Designing an antibody against a SWIM-type domain

The surface this antibody covers combines a strand bearing threonine, arginine and tyrosine, an exposed helical proline with leucine and histidine nearby, and a group of positively charged side chains. It belongs to a SWIM-type domain-containing protein from Haloarculaceae.

Target sequence: MAATADAGDVDLAALAQLDDRDVKALTEPMDIYADDPATRDEQVAVYNHGTRYVIDLVAETCTCPDMLHRRPDGGCKHCRRIQFLRGEREIPAGVDPDALDETLREHIDDGGDR

The binder is an antibody Fv, made of heavy chain (HC) and light chain (LC) variable domains.

Starting sequences: VH: QVQLVQSGAEVKKPGASVKVSCKASGYTSTTYLINWMRQAPGQGLEWMGWISFNTGKTTYADKFQGRVTFTLDTSISTAYMELSRLRSDDTAVYYCARTELDSTDKGFYYWGQGTLVTVSS VL: DVVMTQSPLSLPVTLGQPASISCRSSQSLVDSDDFSLLHWYLQKPGQSPQLLIYLASYRFSGVPDRFSGSGSGTDFTLKISRVEAEDVGVYYCMQALQLPPTFGQGTKLEIK

Co-folded model of the target and the binder:
């Protein structure tokens, strides 16, 4: 995140590698809770579009239909949001910070785990 | 495993009310919706609305707004549908069906056996 | 409201032969994760409806593999590869993307 960015300094190869799940993981509203009644110690709850999903941080699973039926490499959009929040998946430098979901942007602005 | 058991058939006169119960068993979660549908004789299915078992919040189909009320008794895992000011064209089989709140598909996975309500003079 | 249109409304079939039922919606049923929120139910004579297929193509638990669903967006098909006597009843498609959830008119499958 920079006040100004030179287009010549943007990593176009990294932007080109974002797929639809990455874009959704960066931009969709998701609220995440470690203390939800549905979760155990290694799990978090993710609320997306009014539905609660449970992510197992150790098994790297999610209860959403995408993980259940498609099992995408790199995980569903919910797992990828967790990966972005934990610094395990890098947000490309060319991404407009104002396009990020507010909760993700607030985490980065507060000096998250990166 | 999950079962929905409804109250028995009812015969009512026009202008009366009916209250149908739907008791859930075989599952202890409170994170689900109870949907209500009806099916007039020889006709298709019509959604009447739902109630959230964990919050008590209701949504009513526009056609039934003002005549139908959904309630809960969480101590006995039972949902109720009350339809007032009955007319002869309210004669139908009334169904409850469960939707899991953790599901994005909003499918009706488990159905009650149905309750025939007959409205006649 | 989303209008669901089934075809045919009456479907006489010879035992052991395939059957195919069409369902069309007035609006796309695709959600933000590219799932089509279209479900198929069977109501056998004298019974409540039972879920057969959810999200257009996934068989519900205990449903025989002779039942299959296909389609996306607005056009959907339920197929039975070899009809058995126990398959008799009325088949309904239902959309669950928009409130209120809405059903097709039903397709009555009968053995001729």
């Amino acid at each position: 995140m920079a006040a100004t960015a030179d287009a010549g300094d943007v990593d176009l190869a990294a932007l080109a590698q974002l797929d639809d799940r990455d874009v959704k993981a960066l931009t969709e509203p998701m609220d995440i809770y470690a203390d939800d009644p549905a979760t155990r110690d290694e799990q978090v709850a993710v609320y997306n579009h009014g539905t609660r999903y449970v992510i197992d941080l150790v098994a790297e699973t999610c209860t959403c239909p995408d993980m259940l039926h498609r099992r995408p490499d790199g995980g569903c959009k919910h797992c990828r949001r967790i990966q972005f929040l934990r610094g395990e998946r890098e947000i490309p430098a060319g991404v407009d910070p104002d396009a990020l979901d507010e909760t993700l942007r607030e985490h980065i602005d507060d000096g998250g785990d990166r | 495993q999950v079962q929905l058991v409804q109250s028995g058939a009812e015969v009512k006169k026009p202008g009366a009310s009916v209250k149908v119960s739907c008791k859930a068993s075989g599952y202890t979660s409170t994170t689900y919706l109870i949907n209500w549908m009806r099916q007039a004789p020889g006709q298709g299915l019509e959604w009447m609305g739902w109630i959230s078992f964990n919050t008590g919040k209701t949504t009513y189909a526009d056609k039934f707004q003002g005549r139908v009320t959904f309630t809960l008794d969480t101590s006995i895992s039972t949902a109720y549908m009350e339809l007032s000011r009955l007319r002869s064209d309210d004669t139908a089989v009334y169904y409850c069906a469960r939707t899991e709140l953790d599901s994005t598909d909003k499918g009706f996975y488990y159905w009650g056996q149905g309750t025939l309500v007959t409205v006649s003079s | 409201d989303v209008v669901m249109t089934q075809s045919p409304l009456s479907l006489p079939v010879t035992l052991g032969q395939p059957a195919s039922i069409s369902c069309r919606s007035s609006q796309s049923l695709v959600d933000s994760d590219d799932f089509s929120l279209l479900h198929w139910y069977l109501q056998k004579p004298g019974q409540s409806p039972q879920l057969l297929i959810y999200l257009a193509s996934y068989r519900f638990s205990g449903v025989p593999d002779r039942f299959s669903g296909s389609g996306s967006g607005t056009d959907f098909t339920l197929k039975i590869s070899r009809v058995e006597a126990e398959d008799v009843g009325v088949y309904y498609c239902m959309q669950a993307l928009q409130l209120p959830p809405t059903f097709g008119q039903g397709t009555k499958l009968e053995i001729k």

All structures and effects on binding here are computed, not measured. Numbering runs sequentially along each chain and follows no antibody scheme. Binder residues carry HC or LC, and unprefixed residues belong to the target. Each design is made from, and compared with, the best so far, called the parent sequence.

1. Q: What happens on changing HC Thr104 to Pro in the CDR-H3 loop? A: The modelled interaction gets stronger, and the change is kept. Threonine rests against Thr51 and Tyr53 on the target strand, whereas proline lies against Tyr53 and Pro65. Its nonpolar ring may suit those two rings, though the contacts alone do not show that proline is required.

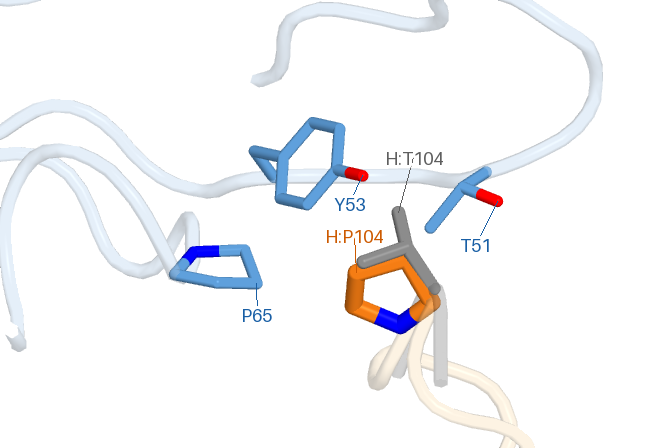
HC Thr104 to Pro, with the old side chain gray, the new one orange, and target Thr51, Tyr53 and Pro65 blue. In every panel, a dashed line is a polar contact in that particular model; the text goes by what most predictions agree on, which may be fewer bonds.

2. Q: How does HC Asp105 to Met fare together with LC Ser32 to Asn? A: The pair is predicted to strengthen binding, and both changes carry forward. In CDR-L1, asparagine keeps serine's backbone hydrogen bond to Lys24, while also nestling against His49 and hydrogen bonding to it. Neither residue at HC position 105 makes steady target contact, but the two effects cannot be separated.

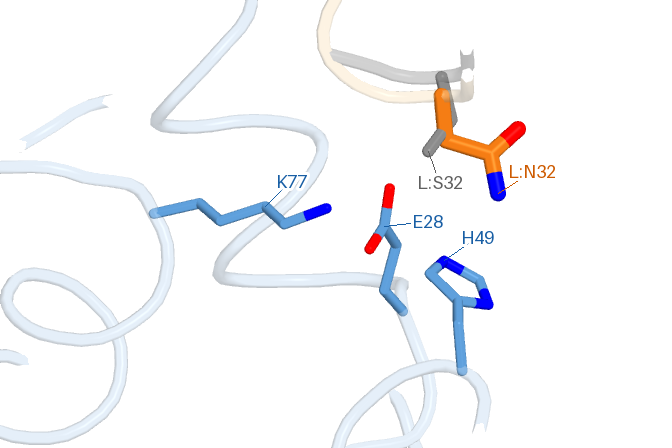
LC Ser32 to Asn, with target Glu28, His49 and Lys77.

3. Q: What about HC Asn54 to Leu with HC Pro104 to Thr? A: Predicted binding is about the same, so the parent sequence stays. HC position 54, in CDR-H2, has no lasting target contact either way. The restored threonine trades packing against Pro65 for a glancing touch on Thr51, which suggests that proline is not essential in this setting.

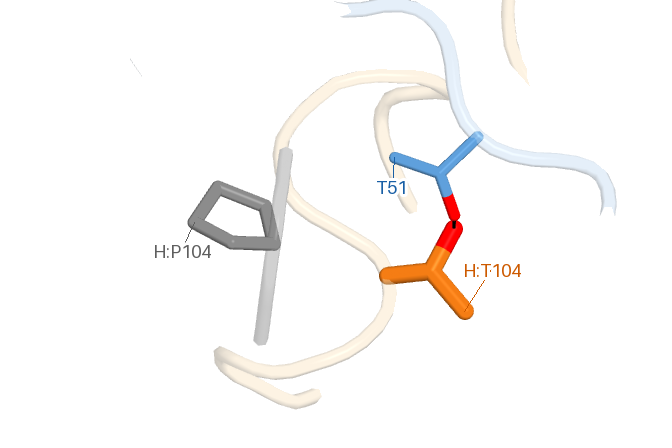
HC Pro104 to Thr near target Thr51, with the old binder laid onto the new pose.

4. Q: What does HC Leu101 to Val do in CDR-H3? A: The modelled interface holds about level, and the change is not adopted. Both side chains only graze Thr51 and Arg52, so shortening may cost little here. Neighbouring HC Asp102 loses its salt bridge to Arg52 without an evident penalty.

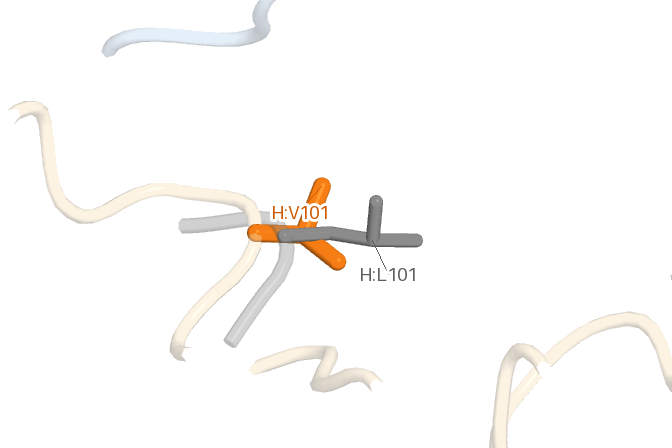
HC Leu101 to Val, with no target residue close enough to draw.

5. Q: What follows from changing LC Asp33 to Thr in CDR-L1? A: The design is predicted to bind far worse. Aspartate forms salt bridges with Lys24 and Lys77 and a backbone hydrogen bond to Arg70, although it sits near the like-charged Glu28. The variant cannot be placed reliably on the target, plausibly because neutral threonine cannot balance the two lysines.

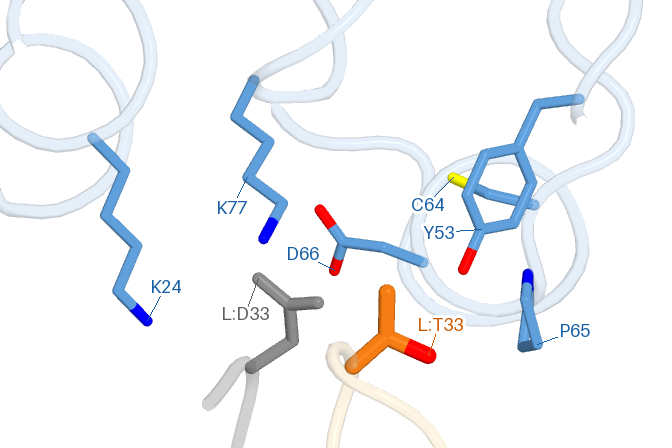
LC Asp33 to Thr, with target residues including Lys24, Asp66 and Lys77.

6. Q: How does the interface respond to HC Lys106 to Tyr in CDR-H3? A: The modelled interface improves, and tyrosine joins the parent sequence. Lysine's hydrogen bond to Thr51 gives way to packing against Pro65. The pose shifts, and HC Pro104 loses its own contact with Pro65. Aromatic rings often stack well on proline, which may explain the gain.

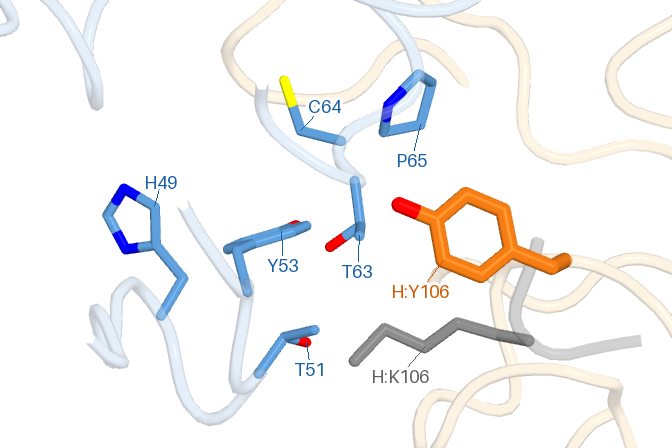
HC Lys106 to Tyr, with target residues including Thr51, Thr63, Cys64 and Pro65.

7. Q: What comes of pairing HC Asp102 to Pro with HC Tyr106 to Asn? A: The modelled interaction gets much weaker. Aspartate's salt bridge and packing with Arg52 are replaced by proline's contact with Gly50, and asparagine only brushes Pro65. LC Asn32 also loses its hydrogen bond to His49, and LC Asp33 its packing against Lys77. Either change could be responsible.

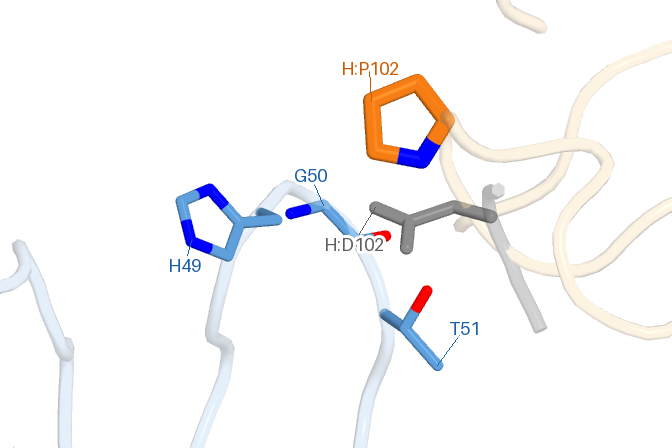
HC Asp102 to Pro near target His49, Gly50 and Thr51, with the old binder laid onto the new pose.

8. Q: What is the effect of LC Asp34 to Trp in CDR-L1? A: It is predicted to weaken binding. The backbone hydrogen bond to Arg70 survives, so the contacts do not explain the result. A small acidic side chain may suit this positively charged neighbourhood better than a bulky ring.

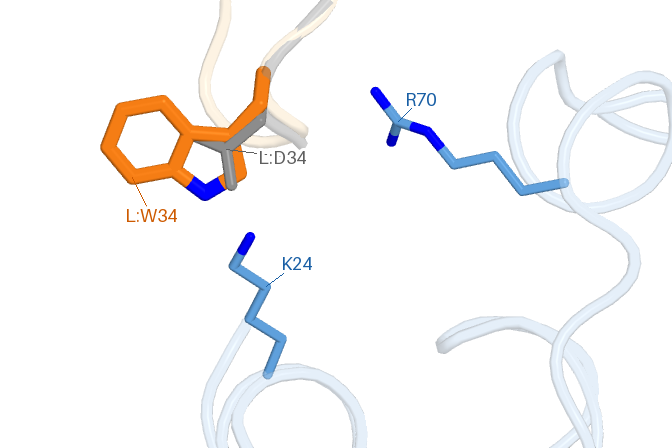
LC Asp34 to Trp, with target Lys24 and Arg70.

9. Q: How does the framework change LC Tyr54 to Phe turn out? A: The modelled interface deteriorates sharply. Both rings lie against His69, but only tyrosine can hydrogen bond to it. Since the side chains differ by just a hydroxyl group, the missing bond is the likely cause.

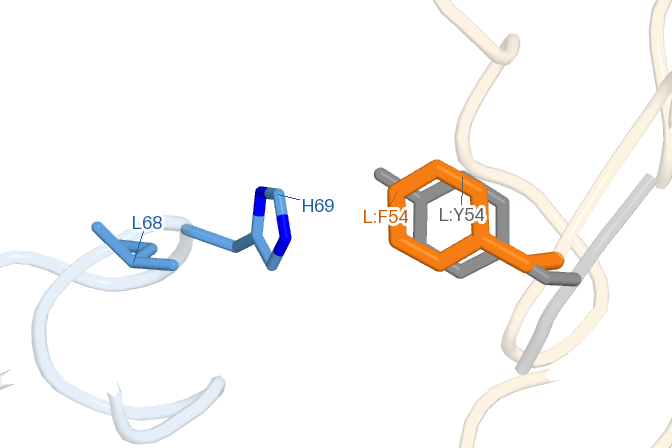
LC Tyr54 to Phe, with target Leu68 and His69.

10. Q: What if HC Tyr106 to Leu accompanies LC Asp33 to Gly? A: This design is predicted to bind far worse, and no dependable pose emerges. It gives up both the aromatic ring on Pro65 and the charge that pairs with Lys24 and Lys77. Design 5 suggests the lost aspartate could suffice, but leucine's share is unknown.

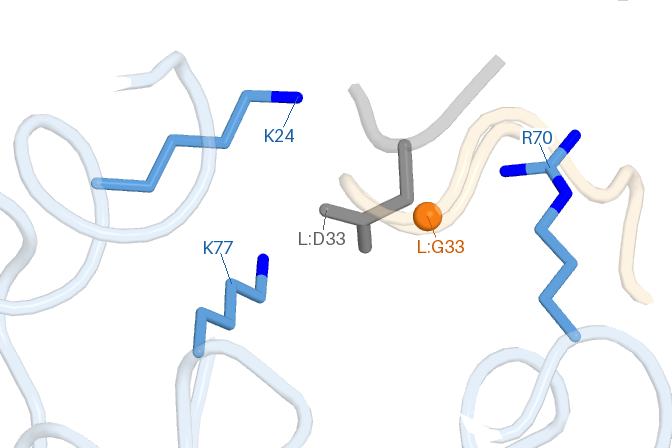
LC Asp33 to Gly, with target Lys24, Arg70 and Lys77.

11. Q: What do HC Met105 to Ile and HC Tyr109 to Gln do together in CDR-H3? A: The modelled interaction gets stronger, and both changes are kept. Methionine only skims Thr51 and Tyr53, whereas branched isoleucine fits against Thr51 and Pro65. HC position 109 makes no steady target contact before or after. HC Leu101 and HC Asp102 now press against Thr51, and the latter swaps its Arg52 salt bridge for a hydrogen bond to that residue's backbone. The loop seems to seat more closely, though neither change can take sole credit.

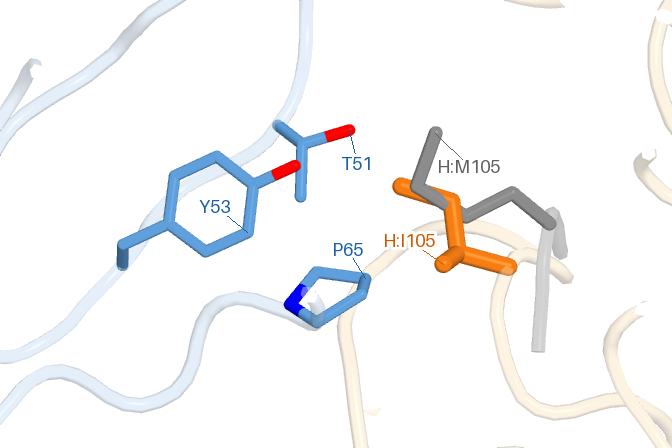
HC Met105 to Ile, with target Thr51, Tyr53 and Pro65.

12. Q: What results from HC Asp102 to Leu plus HC Tyr106 to Val? A: The pair is predicted to weaken binding greatly. In the parent sequence, this tyrosine now hydrogen bonds to the backbone of Thr63 and Cys64 and lies against Pro65 and Leu68, while valine finds no stable contact. Leucine lacks aspartate's bond to the Arg52 backbone and merely grazes Tyr47, Gly50 and Arg52. Packing by HC Leu101 and LC Asn32 is lost too, suggesting a wider loosening.

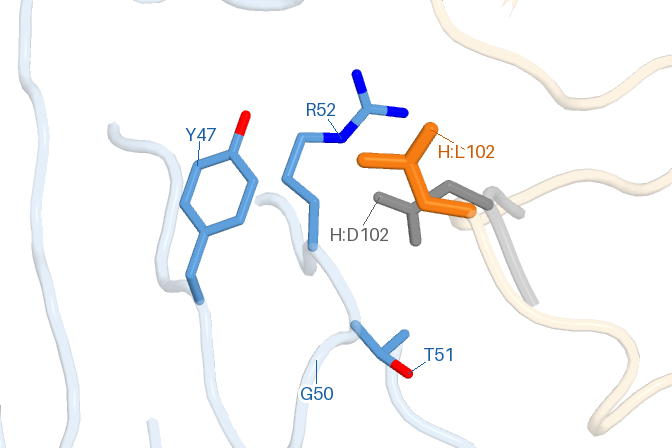
HC Asp102 to Leu, with target Tyr47, Gly50, Thr51 and Arg52.

13. Q: How about HC Tyr106 to Asp with LC Tyr58 to Phe in CDR-L2? A: The modelled interface deteriorates badly. Phenylalanine preserves the packing against His69, but aspartate holds none of HC Tyr106's contacts. The pose shifts, bringing HC Pro104 onto Leu68 while HC Leu101 and HC Asp102 lose packing on the strand. This points toward the HC change without isolating it.

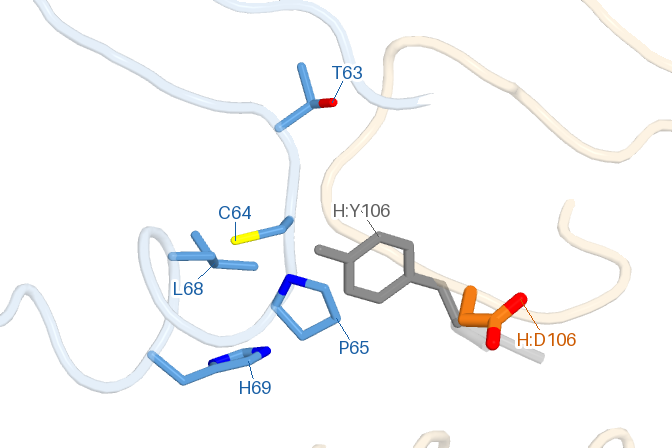
HC Tyr106 to Asp, with target Thr63, Cys64, Pro65, Leu68 and His69.

14. Q: Where does HC Tyr106 to Ile with LC Tyr58 to Ser lead? A: The modelled interaction gets far weaker, and the binder's placement becomes uncertain. Isoleucine has no hydroxyl to offer the backbone of Thr63 and Cys64, and serine has no ring to lay against His69. Either loss, or both, may matter.

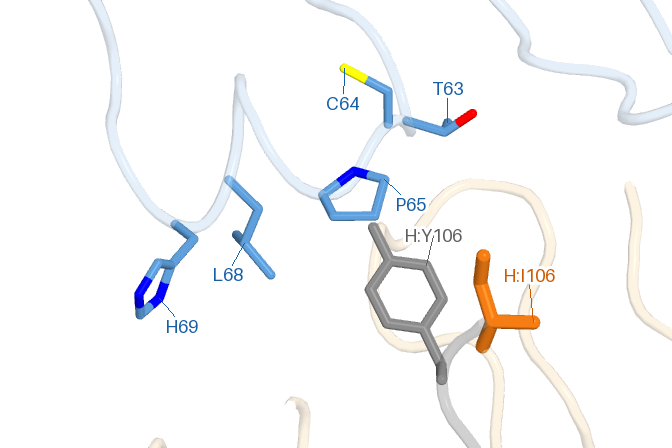
HC Tyr106 to Ile, with target Thr63, Cys64, Pro65, Leu68 and His69.

15. Q: What happens with HC Leu101 to Tyr and HC Asp102 to Leu? A: The design is predicted to bind much worse. HC position 101 leaves Thr51 and Tyr53 for Thr63. HC Leu102 still meets Arg52, but lacks aspartate's hydrogen bond to its backbone and the packing against Thr51. Together the changes appear to loosen the hold on the strand.

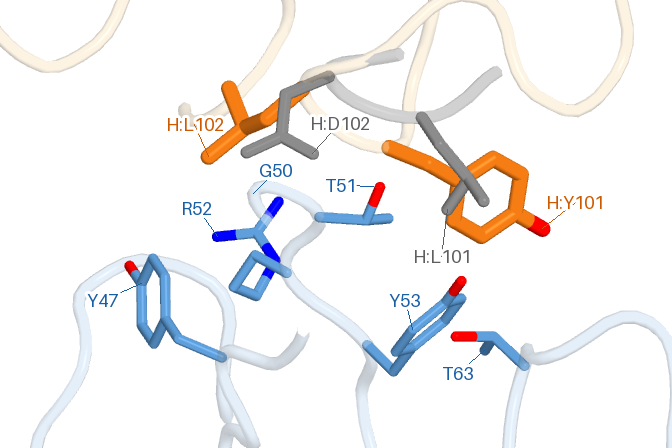
HC Leu101 to Tyr and HC Asp102 to Leu, with target residues including Thr51, Arg52, Tyr53 and Thr63.

16. Q: What does LC Phe35 to Arg do in CDR-L1? A: It is predicted to weaken binding severely, leaving no trustworthy pose. Phenylalanine sits against Pro65, Asp66 and Arg70. Arginine could in principle pair with Asp66, but losing the ring and placing positive charge beside Arg70 probably outweigh that.

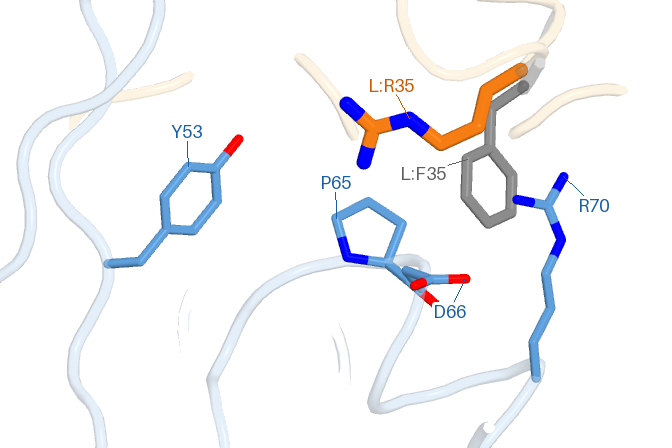
LC Phe35 to Arg, laid onto the earlier design's pose, with target Tyr53, Pro65, Asp66 and Arg70.

The best overall is design 11, which differs from the start by carrying HC Pro104, HC Ile105, HC Tyr106, HC Gln109 and LC Asn32. It is predicted to bind far better than the starting antibody, with a confidently modelled interface.

Final sequences: VH: QVQLVQSGAEVKKPGASVKVSCKASGYTSTTYLINWMRQAPGQGLEWMGWISFNTGKTTYADKFQGRVTFTLDTSISTAYMELSRLRSDDTAVYYCARTELDSPIYGFQYWGQGTLVTVSS VL: DVVMTQSPLSLPVTLGQPASISCRSSQSLVDNDDFSLLHWYLQKPGQSPQLLIYLASYRFSGVPDRFSGSGSGTDFTLKISRVEAEDVGVYYCMQALQLPPTFGQGTKLEIK

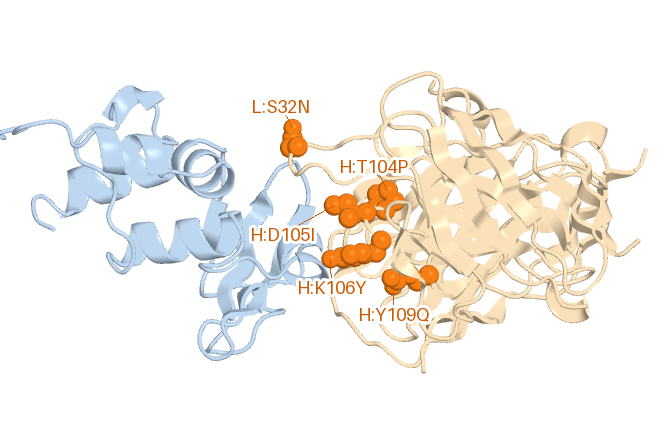
The final complex, with the target pale blue, the binder pale orange and side chains that differ from the start as orange spheres.

On the light chain, the predictions favor a negative charge at LC position 33 for Lys24 and Lys77, an aromatic ring at LC position 35 against Pro65 and Arg70, and a tyrosine at LC position 54 to hydrogen bond with His69. On the heavy chain, they favor tyrosine at HC position 106, covering Pro65 and bonding to the nearby target backbone. Each of these preferences has support from a change made alone.

Evidence from paired changes is less direct, but it favors aliphatic side chains at HC positions 101 and 105 against Thr51, a hydrogen-bonding aspartate at HC position 102 beside Arg52, and asparagine at LC position 32 against His49. The predictions argue against neutralizing LC Asp33, putting a bulky ring at LC position 34 or a positive charge at LC position 35, and removing the hydroxyl of LC Tyr54. Every design that replaces HC Asp102 or HC Tyr106 is also predicted to bind far worse, though always alongside a second change.